# Reshaping a nanobody against ApaG

An arginine, positively charged and long in reach, stood beside a cluster of nonpolar side chains on the strands of the Co2+/Mg2+ efflux protein ApaG from Marinagarivorans algicola. That surface was the target for a 114-residue nanobody. All structures and outcomes described here were computed, and none was measured in a laboratory.

Target sequence: MSDPTSAKDETTALSQAVTVSVQTRFLAEQSQPRANRFVYSYEITISNNSLVPVQLLHRHWLITEEADAPHPPSTQKVDGPGVIGQQPVIQPQQHYRYASGAVITTPIGTMTGHYDMQTLEGLSFKVSIPTFALIQAHKLH

Starting nanobody: QVQLVESGGGLVQVGGSLRLSCVVSGSIIDFFTMGWYRQAPGKRREMVADIISPDNTNYAGSVKGRFTISRDNAKKTSYLQMNNVKPEDTGVYYCRLPMIRDYWGQGTQVTVSS

This is the structural model for those sequences.
């Protein structure tokens, strides 16, 4: 009947066909470095290069902050439904773009993670988010 | 850290109006989604309204046409205007800032009486 290998091939193809790009910005006006408050915005574009509609169901983030000595680096996980309160359906050959923010307590951090996605027929797959830095643009050239 | 404080709850007559406020410390509200949720006794917390980006708002079907979400970026405040309230609107109302982490306020009680 159904071929488990065929389903795995389909989810792998979907995971590769849905791509993520990220742009970040340090928000100086919202940050308070003297109070260890560093605010970043990130704008994410999710592109559906497959032939079927896909829905974003859950987000999964790992946030790493460089800790002040002698304390070790900290890592926190953030899991939840949707993004910005939405679970968008992304049509074939289209994209979904959203912006959100992160507050970290050190000047430098990184973010990475994945989205849980599903086709309208109920096939689940994951879409990786490329690792990106949360770092201030120290004095540019 | 980011903190959210709701206010404006209280007792309101059926058909009346009430305006809830959510003050956000240390954040520029205009680039982040803000939401309002509510929880009636014995029920799960449910979405009421959110404002995703400038000029993009969503409402639960049960409140559409009666409630309006807005924000004032200068005051770092989100508002929920509740008009023509009904008994089923009774509950604790929470504001939500869904950044990388979900930030929630402590809630404000709204009680609709006849």

Residues are numbered sequentially along each chain, without an antibody numbering scheme. Each round applied one or more swaps to the baseline, the best design up to that point, and was compared with it.

## Round 1: I28V

The I28V swap in CDR1 left predicted binding about the same, so the baseline stood. Isoleucine had rested against target Q30 and made a backbone hydrogen bond to it. Valine, one carbon smaller, lost that bond but touched both Q30 and target L27, apparently an even trade.

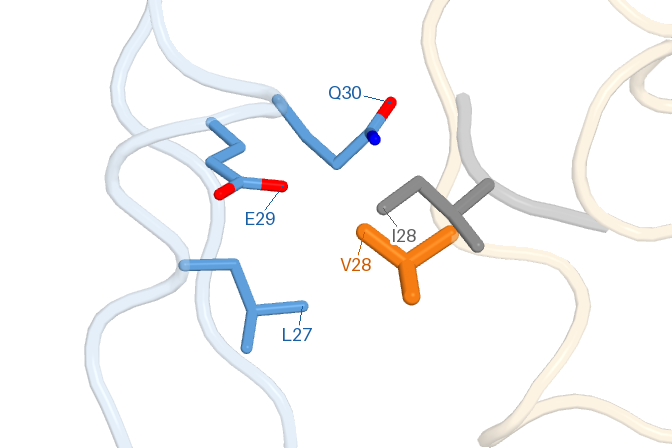
I28V near target L27, E29 and Q30, with the old side chain gray, the new one orange and target residues blue. Throughout, dashed lines are the polar contacts of just the one model drawn; the description keeps to bonds found in a majority of the models.

## Round 2: I28Y, F32L and M99R

Together, I28Y, F32L and M99R scored below the baseline and were dropped. Binder I28 had contacted target Q30, F32 had covered target S100 and G101, and M99 in CDR3 had also lain against G101. The variant could not be placed reliably, and no single swap could be blamed.

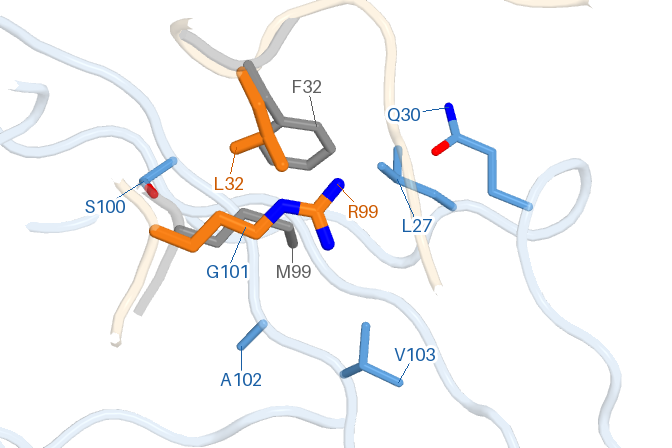
M99R and F32L with target L27, Q30 and S100 through V103.

## Round 3: T33S

T33S was expected to enhance affinity and entered the baseline. The swap removed one methyl group in CDR1 while keeping the hydroxyl. Threonine and serine both merely grazed target I84, so the contacts did not explain the gain.

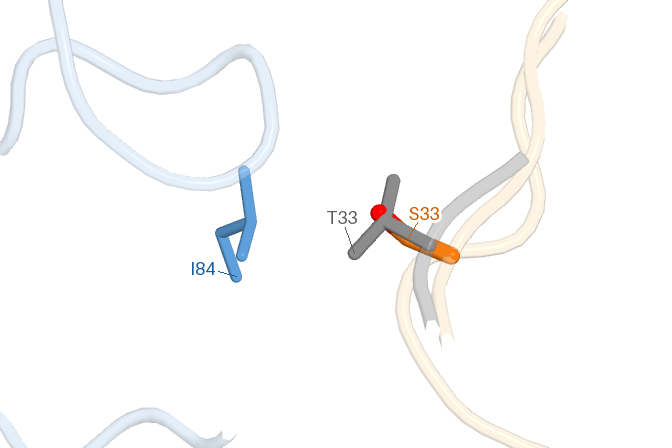
T33S beside target I84.

## Round 4: R101E

Predicted binding was much weaker with R101E, which was discarded. The CDR3 arginine had hydrogen-bonded to target Q76 and lain against V78. Glutamate yielded no dependable model of the complex; shorter and oppositely charged, it probably could not fill both roles.

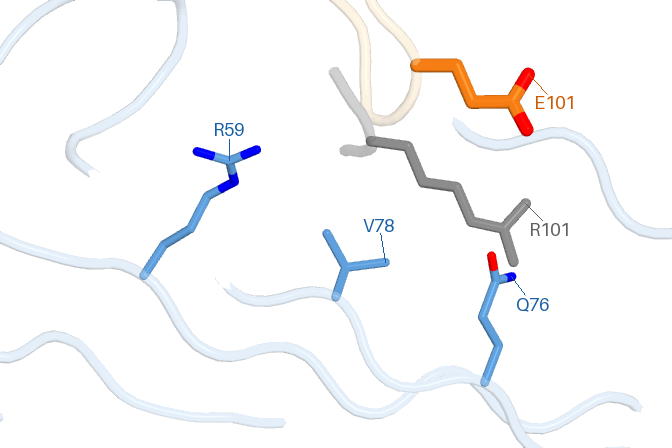
R101E with target R59, Q76 and V78.

## Round 5: I52Y

I52Y made a poorer predicted binder and was set aside. In CDR2, isoleucine had fitted against I84 and Q86 of a target loop. The tyrosine variant's position was uncertain, though a large, flat ring may have suited that space less than a compact, branched chain.

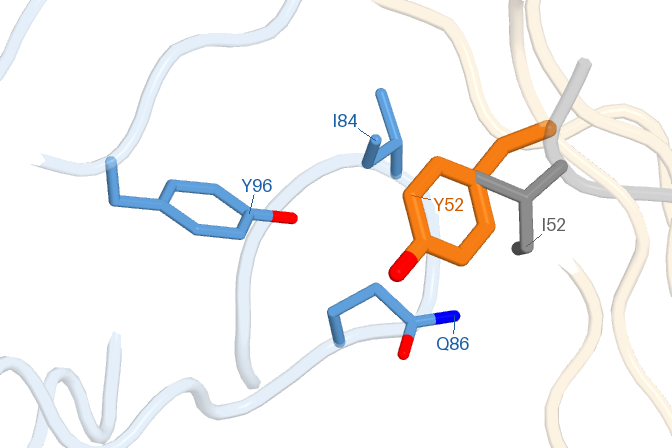
I52Y with target I84, Q86 and Y96.

## Round 6: D30Y

The predicted effect of D30Y was negative, and aspartate stayed. This CDR1 residue had only brushed target Q30. With so little contact to lose and no reliable placement for the variant, the cause remained unclear.

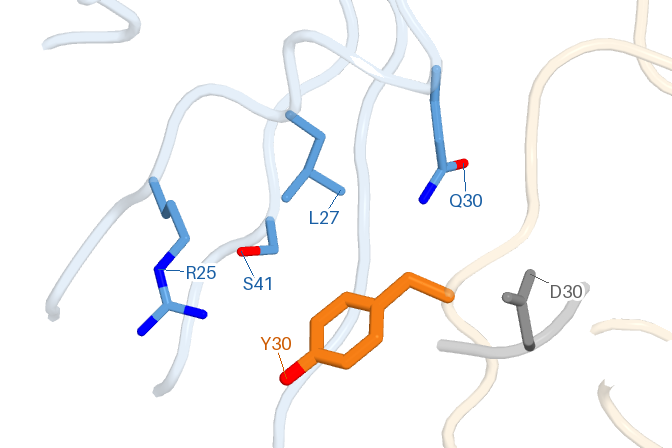
D30Y with target R25, L27, Q30 and S41.

## Round 7: S27D, I52E and R101I

The combination of S27D, I52E and R101I scored far below the baseline and was rejected. Binder S27 had scarcely reached target Q30, but the other swaps put a charge where I52 had met target I84 and removed the group that bonded to target Q76. Either might have mattered; no trustworthy complex emerged to tell them apart.

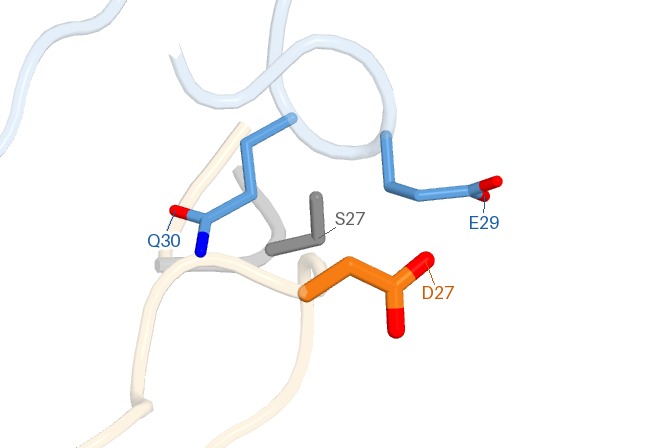
S27D near target E29 and Q30.

## Round 8: I52L and D102E

Pairing I52L with D102E was expected to reduce affinity sharply, and neither was kept. Leucine moved the branch point of the side chain facing target I84 and Q86, while glutamate lengthened the CDR3 acid that had formed a salt bridge with target R59. The binding arrangement became uncertain, suggesting that at least one position depended on exact shape.

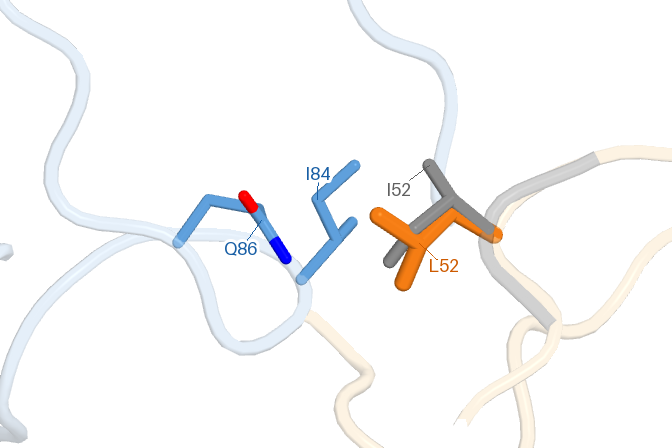
I52L near target I84 and Q86, with the variant laid onto the earlier design's pose.

## Round 9: P54F and I100V

P54F with I100V gave a better predicted binder, which became the baseline. Proline in CDR2 had made no lasting contact, whereas phenylalanine reached target E43, R97 and Y98.

In CDR3, valine kept isoleucine's place among target Y42, W61, I63, V78, A102 and M111, along with backbone hydrogen bonds to R59 and G101. It added packing on target G101 and a backbone bond to S100, and binder S33 settled against target I84. The new aromatic contact was a plausible source of the gain, although the swaps were not separated.

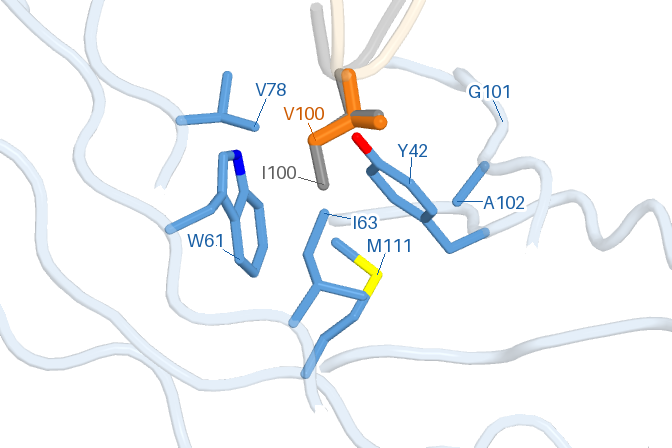
I100V among target Y42, W61, I63, V78, G101, A102 and M111.

## Round 10: V100P

On its own, V100P had a strongly negative predicted effect and was not retained. Valine had filled the target's nonpolar cluster and paired its backbone with target G101. Proline lacks a backbone NH and restricts the chain, which may explain why no convincing complex formed in this setting.

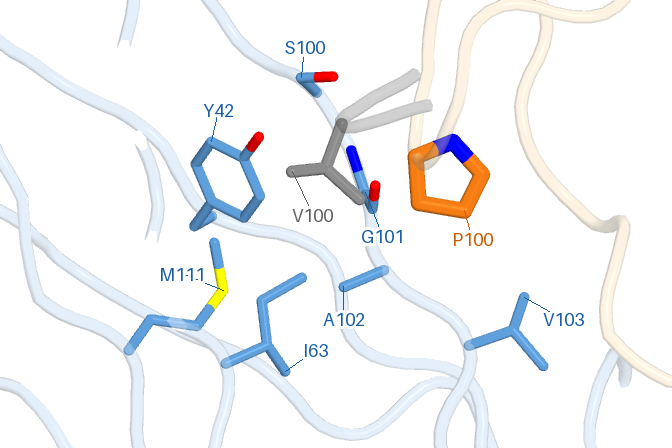
V100P with target Y42, I63, G101, A102 and M111, the variant laid onto the earlier design's pose.

## Round 11: I52T and V100P

I52T combined with V100P also fell far below the baseline, which stayed unchanged. Threonine offered a smaller, more polar surface where isoleucine had met target I84 and Q86. Placement was again unreliable, and since proline alone had fared so poorly, threonine's own effect could not be read.

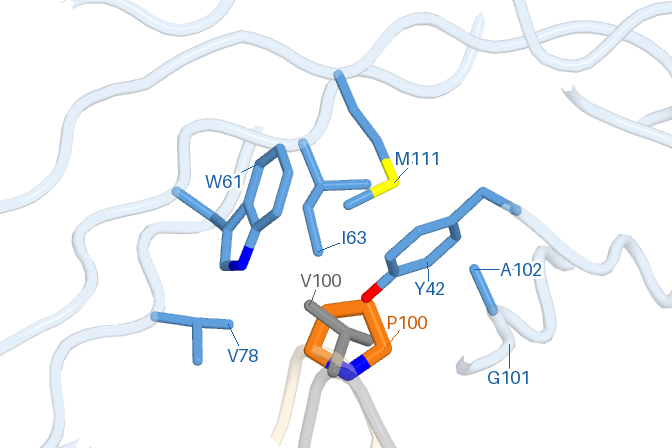
V100P with target Y42, W61, I63, V78, G101, A102 and M111.

## Round 12: M34V, P98E and V100P

With M34V, P98E and V100P together, predicted binding was stronger, and all three were carried forward. Binder position 34 made no persistent contact before or after. P98 in CDR3 had touched only target I84, but glutamate formed a salt bridge with target R59, packed against R59, V83 and I84, and hydrogen-bonded to the I84 backbone. Its own backbone bonded to target S100.

Binder P100 kept target Y42, I63, A102 and M111 and the backbone bond to R59, but lost W61, V78 and the bonds to S100 and G101. The glutamate's network may have compensated, or removing one proline may have let the loop accept another. Neither idea was tested alone.

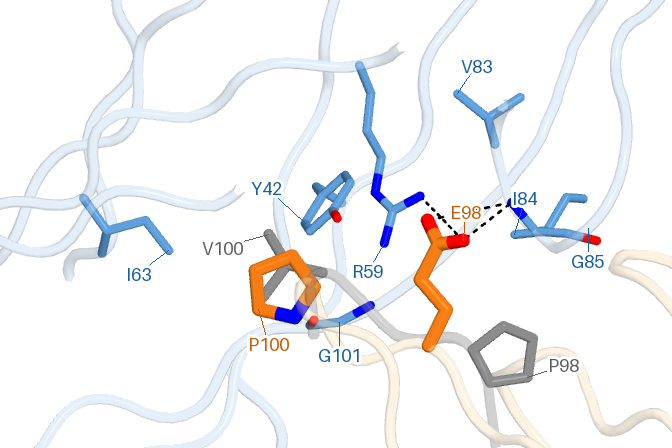
V100P and P98E with target Y42, R59, I63, V83, I84, G85 and G101.

## Round 13: P100D

P100D was a much poorer predicted binder, so proline remained. Aspartate restored the backbone bond to target G101 but lost proline's contacts with Y42 and M111. Placing a charge among nonpolar side chains probably cost more than the hydrogen bond returned.

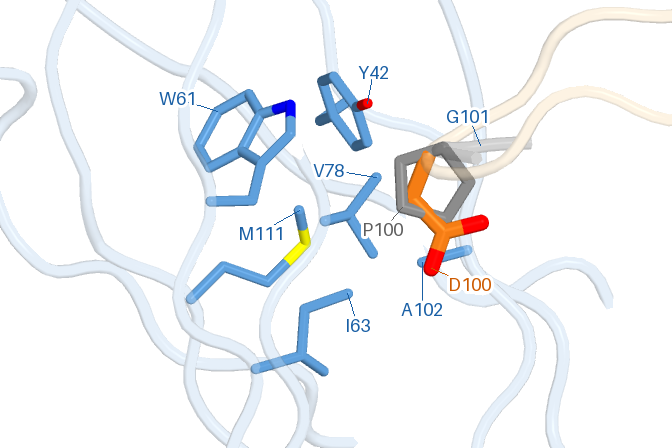
P100D among target Y42, W61, I63, V78, G101, A102 and M111.

## Round 14: F31Y

F31Y scored above the baseline and replaced it. Phenylalanine had by then only skimmed target R25, L27, Q30 and A99, and tyrosine held no consistent contact. The benefit may have been indirect, because CDR1 redistributed its contacts. Binder S27 gained target V103 and binder I29 gained target L27 and S41, while binder I28 left target Q30 and binder F32 left target S41 and S100.

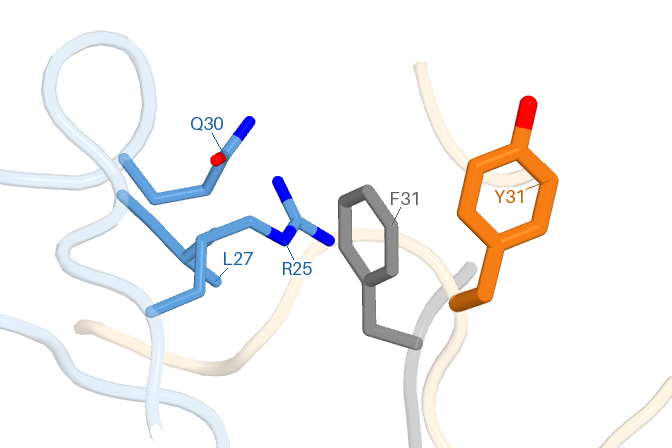
F31Y near target R25, L27 and Q30.

## Round 15: F54L

F54L greatly weakened predicted binding and was abandoned. Phenylalanine had spread across target E43, R97 and Y98, but leucine engaged none of them steadily, and the new contacts of binder S27 and I29 vanished too. Nonpolar character alone seemed insufficient without the ring's reach and flat face.

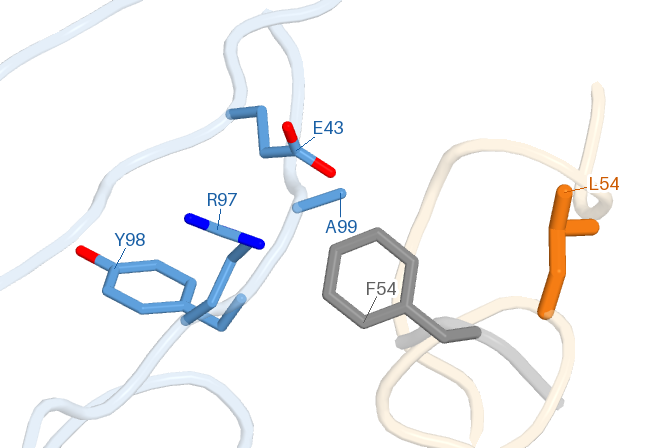
F54L with target E43, R97, Y98 and A99.

## Round 16: I52A and S53D

The predicted effect of I52A plus S53D was strongly negative, and the baseline held. Alanine lost isoleucine's contacts with target I84 and Q86. Serine had touched target Y98 and A99 and hydrogen-bonded to the A99 backbone, whereas aspartate kept only the packing on A99. Neighboring binder F54 also slipped off target E43 and R97, so the loss likely reflected a general loosening of CDR2.

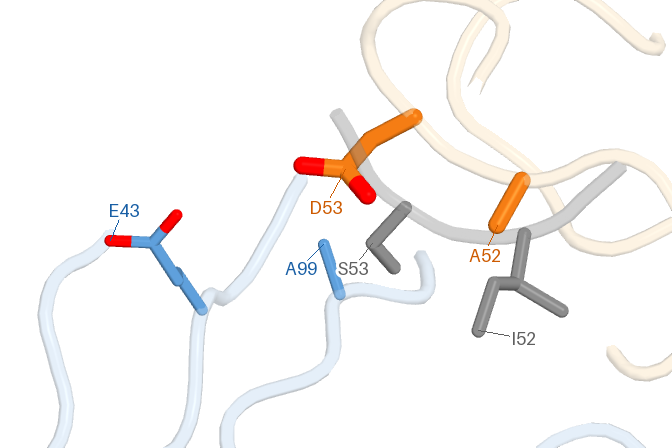
S53D and I52A with target E43 and A99, the old binder laid onto the new pose.

## Round 17: S33F and P100E

S33F and P100E together were expected to reduce affinity substantially and were not adopted. Phenylalanine extended serine's contact with target I84 to G85, while glutamate lost target M111 and gained the backbone bond to G101. The nanobody shifted, and its S27 and I29 contacts disappeared. The acid echoed round 13, but the added bulk at position 33 could also have contributed.

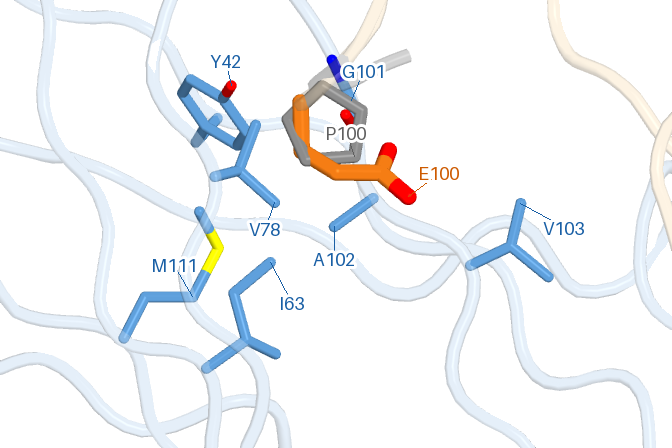
P100E among target Y42, I63, V78, G101, A102, V103 and M111.

## Round 18: I28V and R96L

I28V with R96L scored well below the baseline, and both were rejected. Valine made a backbone bond to target Q30, which isoleucine had only grazed. Leucine removed a positive charge near target R59 and packed against I84. These changes looked favorable locally, yet binder S27 and I29 lost their contacts. Since I28V had been neutral in an earlier setting, R96L was the likelier cause, though this was not isolated.

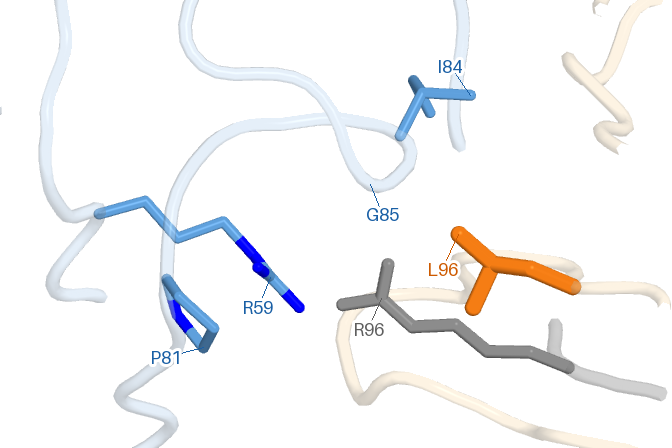
R96L with target R59, P81, I84 and G85.

## What the predictions favored

The best design came from round 14 and differed from the start by F31Y, T33S, M34V, P54F, P98E and I100P. It was a far better predicted binder than the starting nanobody, with a confidently modelled interface.

Final nanobody: QVQLVESGGGLVQVGGSLRLSCVVSGSIIDYFSVGWYRQAPGKRREMVADIISFDNTNYAGSVKGRFTISRDNAKKTSYLQMNNVKPEDTGVYYCRLEMPRDYWGQGTQVTVSS

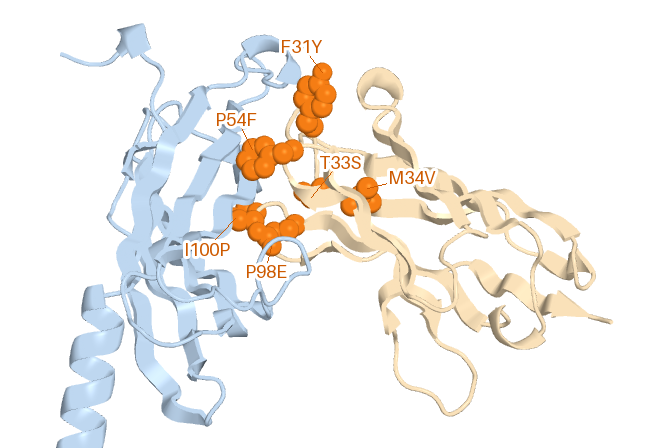
The whole final complex, with the target pale blue, the binder pale orange and side chains that differ from the start as orange spheres.

In CDR3, the predictions favored a compact nonpolar residue at binder position 100, facing target I63, A102 and M111. Isoleucine and valine both fitted, while proline was accepted only alongside P98E and M34V. Target R59 was met by two binder acids, E98 and D102, and target Q76 and V78 by binder R101.

In CDR2, they favored an aromatic ring at position 54 over target E43, R97 and Y98, serine at 53 against the target A99 backbone, and isoleucine at 52 against target I84 and Q86. In CDR1, they preferred serine at 33 and tyrosine at 31, with S27 and I29 making the contacts to the target's V103, L27 and S41.

The changes to avoid, on these predictions, were an acid at binder position 100 or 101, leucine at 54, and tyrosine at 30 or 52. Even removing the like charge at binder R96 brought no predicted gain in the pair tested, so each swap had to be judged together with its effect on the other loops.